# Designing a minibinder against a Dickeya LprI-like protein

The target was a lysozyme inhibitor LprI-like N-terminal domain-containing protein from Dickeya.

Target sequence: MKVLVFFVLVLSFSSQANEIQSCYDKKVTAYIQSCMELLSHKEAEKYNIIYHDFIKNIHRDDLANYDDFIASIDEAKVFWEKYSVSECKAEGLLNIKDSPAYSIAYNECMVKAYKERVAFYKKYPF

Starting minibinder sequence: DFFERQREFLEEAVAEADDEEDREALREIVRDILRQFDALARLNPDFAQDPEYQEAYRFAQSILERGQ

Folding the sequences together gives this model.
Amino acid sequence: MKVLVFFVLVLSFSSQANEIQSCYDKKVTAYIQSCMELLSHKEAEKYNIIYHDFIKNIHRDDLANYDDFIASIDEAKVFWEKYSVSECKAEGLLNIKDSPAYSIAYNECMVKAYKERVAFYKKYPF
Amino acid sequence: DFFERQREFLEEAVAEADDEEDREALREIVRDILRQFDALARLNPDFAQDPEYQEAYRFAQSILERGQ
Repeated sequence: MKVLVFFVLVLSFSSQANEIQSCYDKKVTAYIQSCMELLSHKEAEKYNIIYHDFIKNIHRDDLANYDDFIASIDEAKVFWEKYSVSECKAEGLLNIKDSPAYSIAYNECMVKAYKERVAFYKKYPF
Repeated sequence: DFFERQREFLEEAVAEADDEEDREALREIVRDILRQFDALARLNPDFAQDPEYQEAYRFAQSILERGQ
């Protein structure tokens, strides 16, 4: 029983944090950059899929104020994207602009942002 | 644009590999890149029809074939 609990906890540690660390485990900075850019792009696609599924699963009968809700959540998505890009650009700019280190920091920040926003949508009861 | 940048990265990495250790490290990276390309196409099937995706994918495959 305790051994099974330990193995389950070990498997749980192979979560999304391991993907970022896997990028840092590359040999050279350019490889880390490519890895993080691909990971960020993948997380962006997941985020868009989750958003569209979230909207698609909301039916008019679920909400008294369906149209107003959809308009507000869509506007929030637009603002959140602009906010996140600007915030992550600032994180990247702790490094020299257009350097590999800038891209790594920017994209790691975006990976985390997309994952947090996916969790935000999943808190809704739909 | 994104996939074109990845192809350009791979072209530079091939040109910069100086010995067999560098080429083996590159092959390991390329295998990971192809896994990520496959994951992207599963998430968004439109990528499989994108000429830039296709070119980057084929170039990545060619790197593995050269070193085999």

All complex structures here were predicted, and every effect on binding was computed from those models rather than measured.

## Contacts around target L38 and E45

The first variant carried F2W in binder helix 1, where the phenylalanine had rested against target E37, L38 and H41. Computed against the starting design, the swap was strongly negative for binding. The complex could no longer be modelled with confidence, so no contacts could be assigned to W2. The larger indole ring may not have fitted the space that held the phenyl ring. F2 stayed.

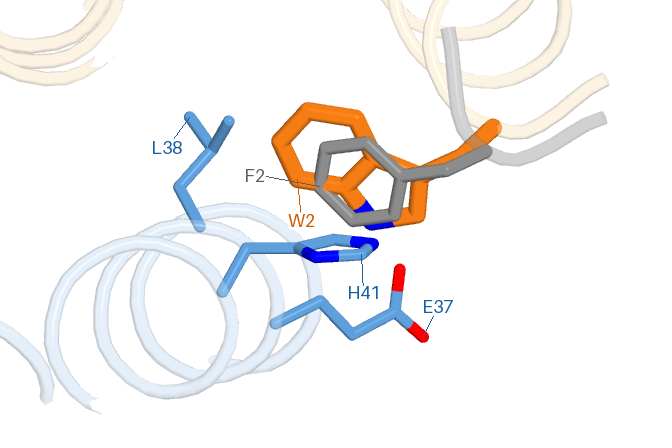
Binder swap F2W beside target E37, L38 and H41, with the old side chain in gray, the new one in orange and target residues in blue. Dashes in these pictures mark polar contacts in a single prediction; the discussion ignores those that don't recur across predictions.

F37M replaced a ring in binder helix 2 that lay against target L38. In this variant, predicted recognition of the target was poorer than in the starting design. M37 found no consistent partner. Binder Q36 traded its hydrogen bond to target K42 for one to the backbone of target L39, and binder N44 stopped packing against target E45. A flexible methionine probably covered L38 less well than a rigid ring, and the swap was dropped.

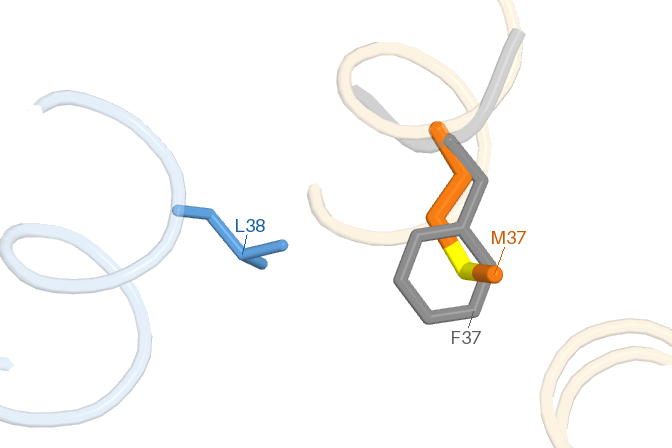
Binder swap F37M beside target L38.

N44H altered the binder loop after helix 2, where the asparagine had both touched and hydrogen-bonded to target E45. The predicted effect on binding was severely detrimental relative to the starting design. No reliable arrangement of the two proteins emerged, so contacts could not explain the loss. Asparagine readily adopts turn conformations that other residues find costly, and the loop may have depended on that. N44 was retained.

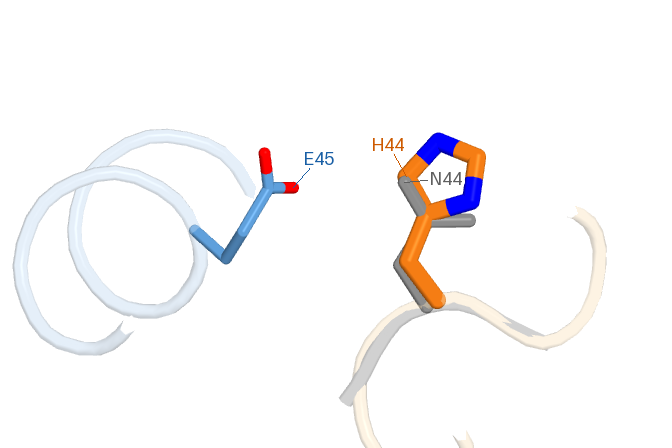
Binder swap N44H beside target E45.

## Along binder helix 2 and into helix 3

I29F changed a helix 2 residue that sat against target K26 and Y31. Compared with the starting design, the computed outcome was positive for binding. F29 kept the contact with Y31 and reached target S34 in place of K26, while binder L26 also came to rest on Y31. A flat ring plausibly covered the surface around this tyrosine better than branched isoleucine had. This variant became the best design so far.

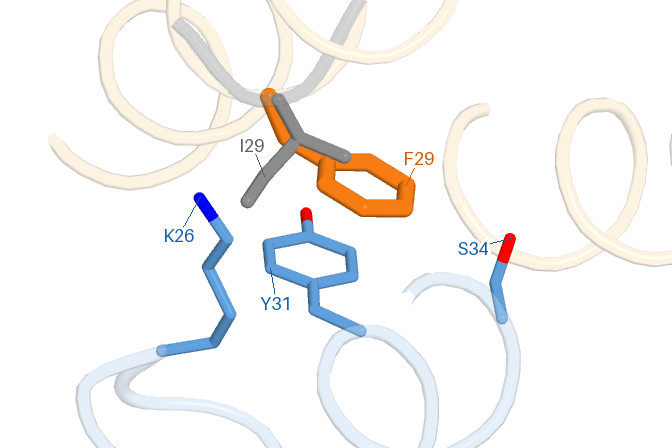
Binder swap I29F with target K26, Y31 and S34.

On that background, L40Q replaced a helix 2 leucine that touched target H41 and K42. Predicted recognition was about equal to that of the best design so far. Q40 kept both contacts and added hydrogen bonds to H41 and the backbone of target L38, and binder F3 also reached H41. However, binder Q6 and Q36 lost their hydrogen bonds to target S34 and K42, respectively. Gains and losses may have cancelled, and L40 stayed.

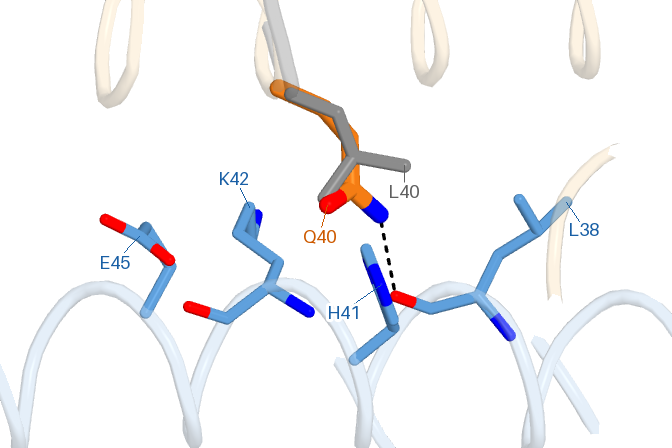
Binder swap L40Q with target L38, H41, K42 and E45.

F47A removed a ring in binder helix 3 that leaned on target H41 and E45. The modelled effect on binding was roughly neutral. A47 made no lasting contact, and binder L43 left target E45. Meanwhile, binder R5 formed a salt bridge with target E37, and binder Q6 met target L38. Either the phenyl ring had contributed little or helix 1 compensated. The swap was not kept.

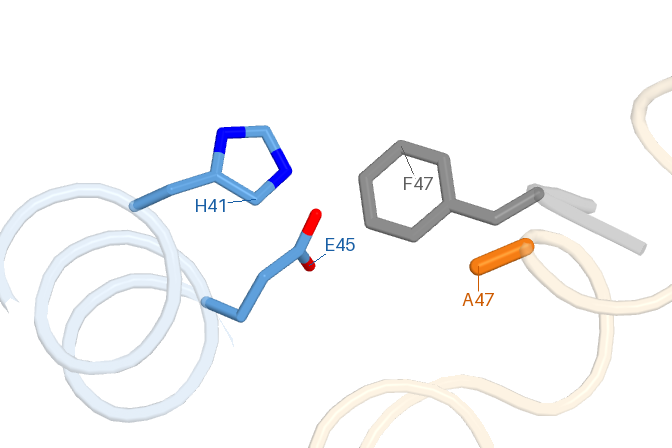
Binder swap F47A with target H41 and E45.

A39W put tryptophan in helix 2, where alanine had only grazed target K42. Computed against the best design so far, it was strongly negative for binding. W39 lay against K42, and binder R5 paired with target E37, so the contacts alone did not account for the drop. The bulky, rigid indole may have been hard to accommodate at this charged edge. A39 remained.

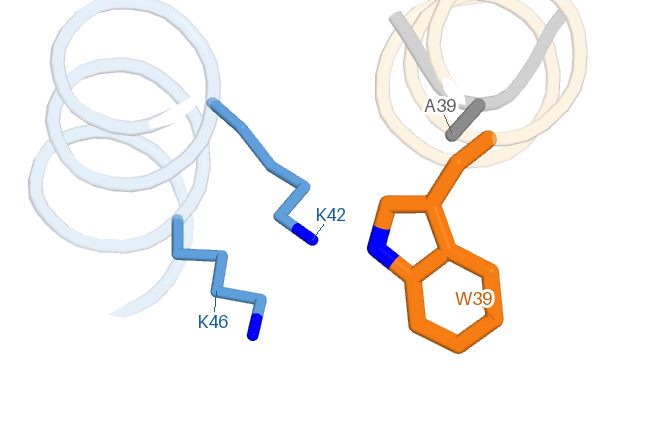
Binder swap A39W with target K42 and K46.

L43F changed the end of helix 2, where leucine nestled among target K42, E45, K46 and I49. In this variant, predicted recognition was far poorer than in the best design so far. F43 still touched the lysines but no longer reached E45 or I49. The stiff ring probably could not follow this surface, giving up the nonpolar contact with I49. The leucine was kept.

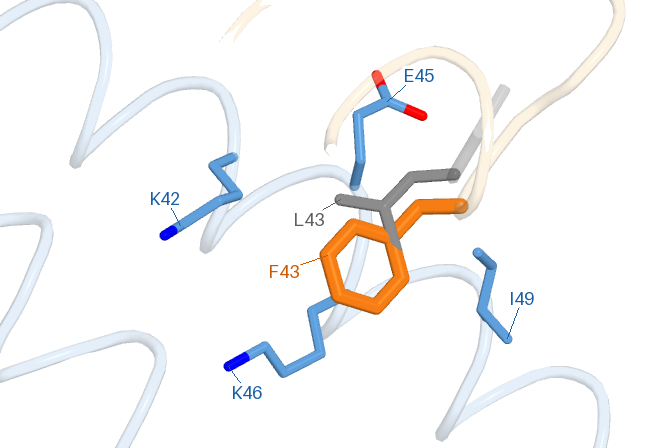
Binder swap L43F with target K42, E45, K46 and I49.

Q36P replaced a helix 2 glutamine that touched target L38 and hydrogen-bonded to target K42. Its predicted effect on binding was severely detrimental. P36 still met L38, but the hydrogen bond was gone, and K42 now packed against binder A39 instead of binder L43. Proline lacks the backbone amide hydrogen that a helix uses, so distortion of helix 2 was the likely cause. The swap was discarded.

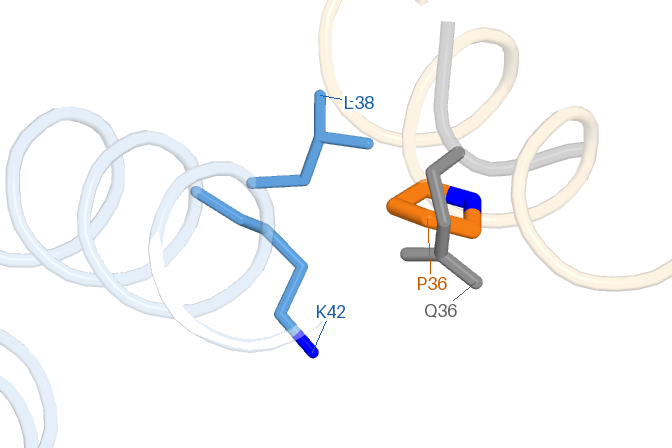
Binder swap Q36P with target L38 and K42.

D32N exchanged the helix 2 aspartate that formed a salt bridge with target K26 for its amide counterpart. Against the best design so far, the computed result was strongly negative for binding. N32 only brushed K26, and a new salt bridge between binder R5 and target E37 did not make up the difference. Because the two side chains are nearly the same shape, the negative charge was probably what mattered. D32 stayed.

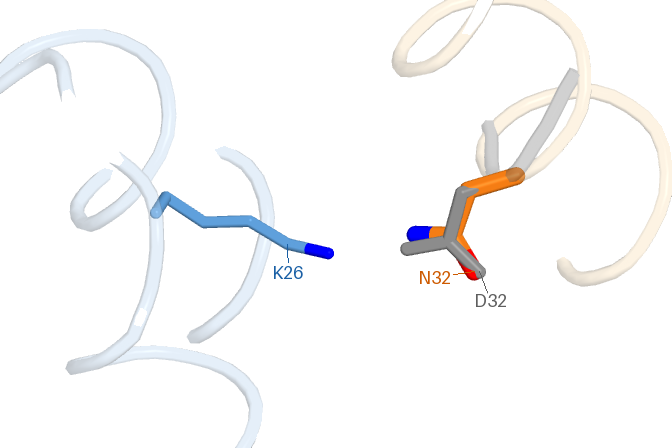
Binder swap D32N beside target K26.

## The two ends of the site, at target E45 and Y31

F47H returned to the helix 3 ring that rested on target H41 and E45. In this variant, predicted recognition was improved over the best design so far. H47 packed against E45 and hydrogen-bonded to it, while binder N44 lost its own hydrogen bond to E45 and binder L43 lost its contact there. At target E37, a salt bridge from binder R5 replaced a hydrogen bond from binder Q6.

Neither phenylalanine nor alanine can donate a side-chain hydrogen bond to a carboxylate, which may explain why they tied and histidine did better. F47H was carried forward, making I29F + F47H the best design so far.

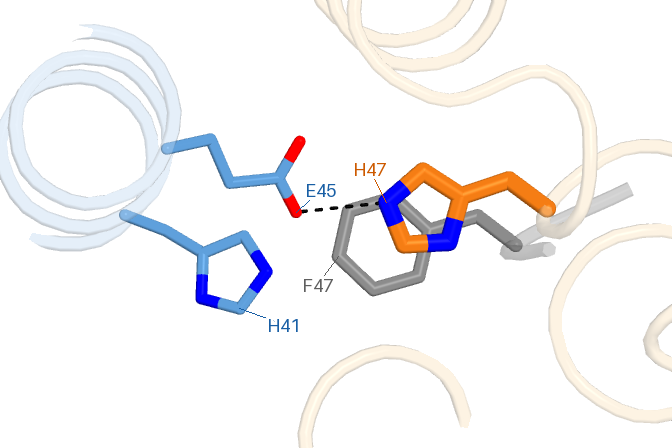
Binder swap F47H with target H41 and E45.

F29H changed the helix 2 phenylalanine introduced earlier, which lay on target Y31 and S34. The modelled effect on binding was favorable. H29 preserved those contacts, extended its packing to target K26 and C35, and hydrogen-bonded to K26 and S34. Binder Q6 gave up its hydrogen bond to S34, and binder L40 reached target E45. The imidazole apparently kept the advantage of a flat ring while satisfying the polar groups around it. I29H + F47H became the best design so far.

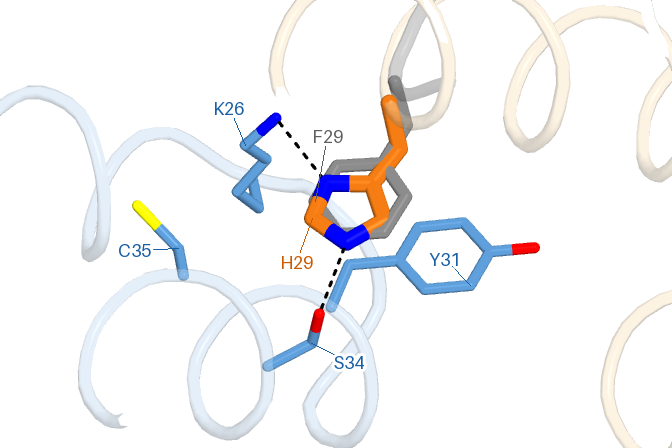
Binder swap F29H with target K26, Y31, S34 and C35.

## Along the target helix from S34 to I49

A39E placed an acid in helix 2, where alanine was still scarcely in contact with target K42. Computed against the best design so far, it was essentially flat for binding. E39 lay against K42 without forming a salt bridge. Flexible, water-friendly glutamate was probably easier to accommodate than tryptophan, but placing opposite charges near each other brought no clear gain. The swap was not adopted.

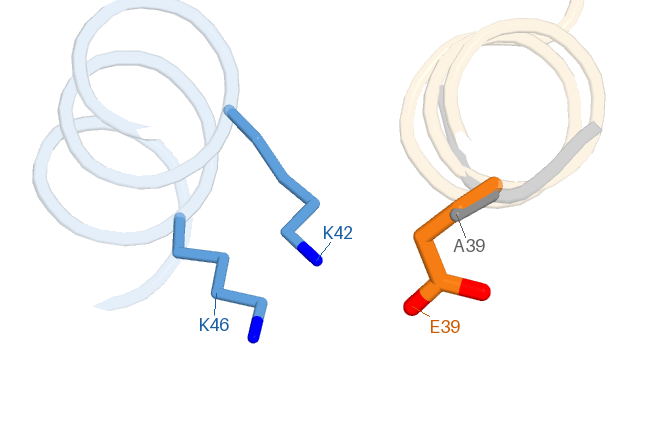
Binder swap A39E with target K42 and K46.

Q36A shortened the helix 2 glutamine, which at this stage hydrogen-bonded to target K42. Predicted recognition was about equal to that of the best design so far. A36 lost that bond and settled against target L38. The hydrogen bond thus seemed dispensable, and since alanine favors helices, the result supported a backbone explanation for the earlier loss with proline. Q36 was left in place.

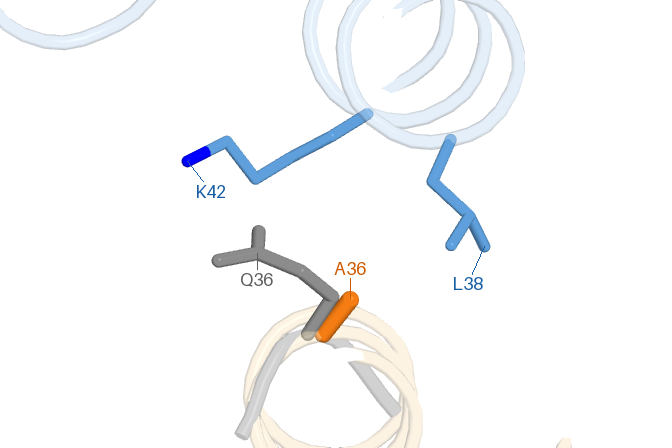
Binder swap Q36A with target L38 and K42.

Q6H altered a helix 1 glutamine that by now only skimmed target S34 and L38. Its predicted effect on binding was about neutral. H6 packed against both and hydrogen-bonded to S34, while binder F2 gained contact with target E37 and binder Q36 with target L38. These additions did not explain the unchanged outcome, though S34 may have had little more to offer with binder H29 already bonded to it. Q6 stayed.

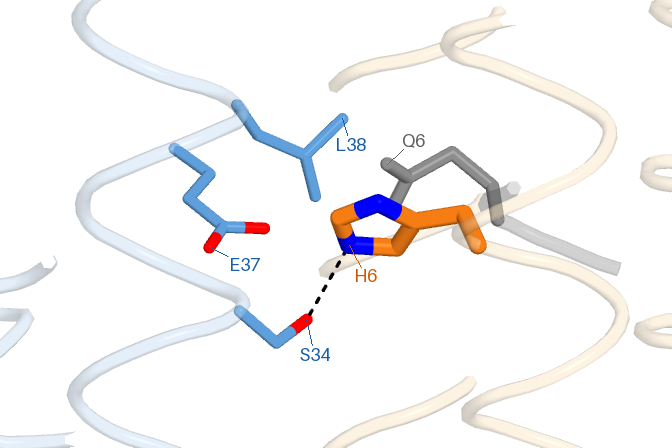
Binder swap Q6H with target S34, E37 and L38.

L43Q replaced the leucine ending helix 2, which now touched target K46 and I49. Compared with the best design so far, the computed outcome was essentially flat for binding. Q43 kept both contacts, packed against target E45, and hydrogen-bonded to E45 and the backbone of target K42. Binder L40 lost its contact with E45. Unlike phenylalanine, flexible glutamine still reached I49, suggesting that fit mattered more here than a wholly nonpolar side chain. The swap was not kept.

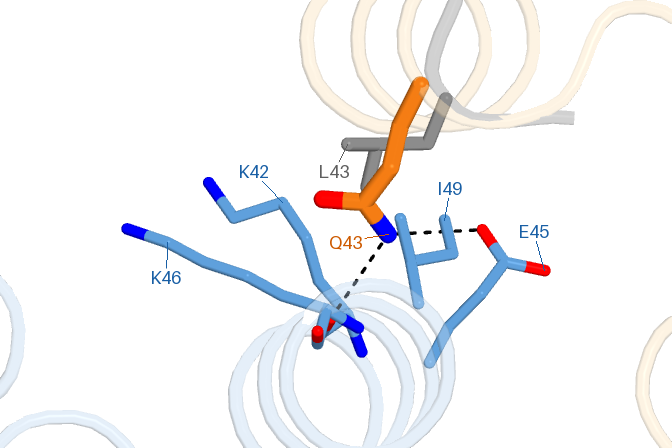
Binder swap L43Q with target K42, E45, K46 and I49.

## The interface as a whole

The best design overall carried I29H + F47H and was predicted to bind far better than the starting minibinder.

Final sequence: DFFERQREFLEEAVAEADDEEDREALREHVRDILRQFDALARLNPDHAQDPEYQEAYRFAQSILERGQ

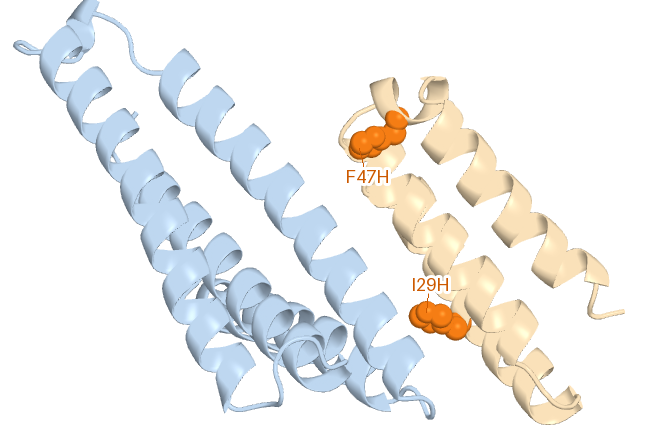
The whole final complex, with the target in pale blue, the binder in pale orange and the side chains that differ from the start as orange spheres.

The predictions favored a binder that laid helix 2 along the target and offered polar partners at both ends of the site. At one end, they favored a negative charge at binder position 32 for target K26, and histidine at binder position 29 to cover target Y31 while hydrogen-bonding to K26 and S34. At the other, they favored histidine at binder position 47 for target E45.

Between those ends, the models preferred phenylalanine at binder positions 2 and 37, both against target L38, over the one alternative tried at each. Binder position 40 accepted leucine or glutamine against target H41 and K42, as did position 43 against target K46 and I49. Binder F9, L26 and I33 also supplied packing but were never varied.

The predictions argued against tryptophan at binder positions 2 and 39, methionine at 37, phenylalanine at 43, histidine in the loop at 44, proline within helix 2, and removal of the charge at 32. Extra hydrogen bonds from binder positions 6, 40 and 43 left predicted binding about the same, so a new contact was not by itself a sign of a better design.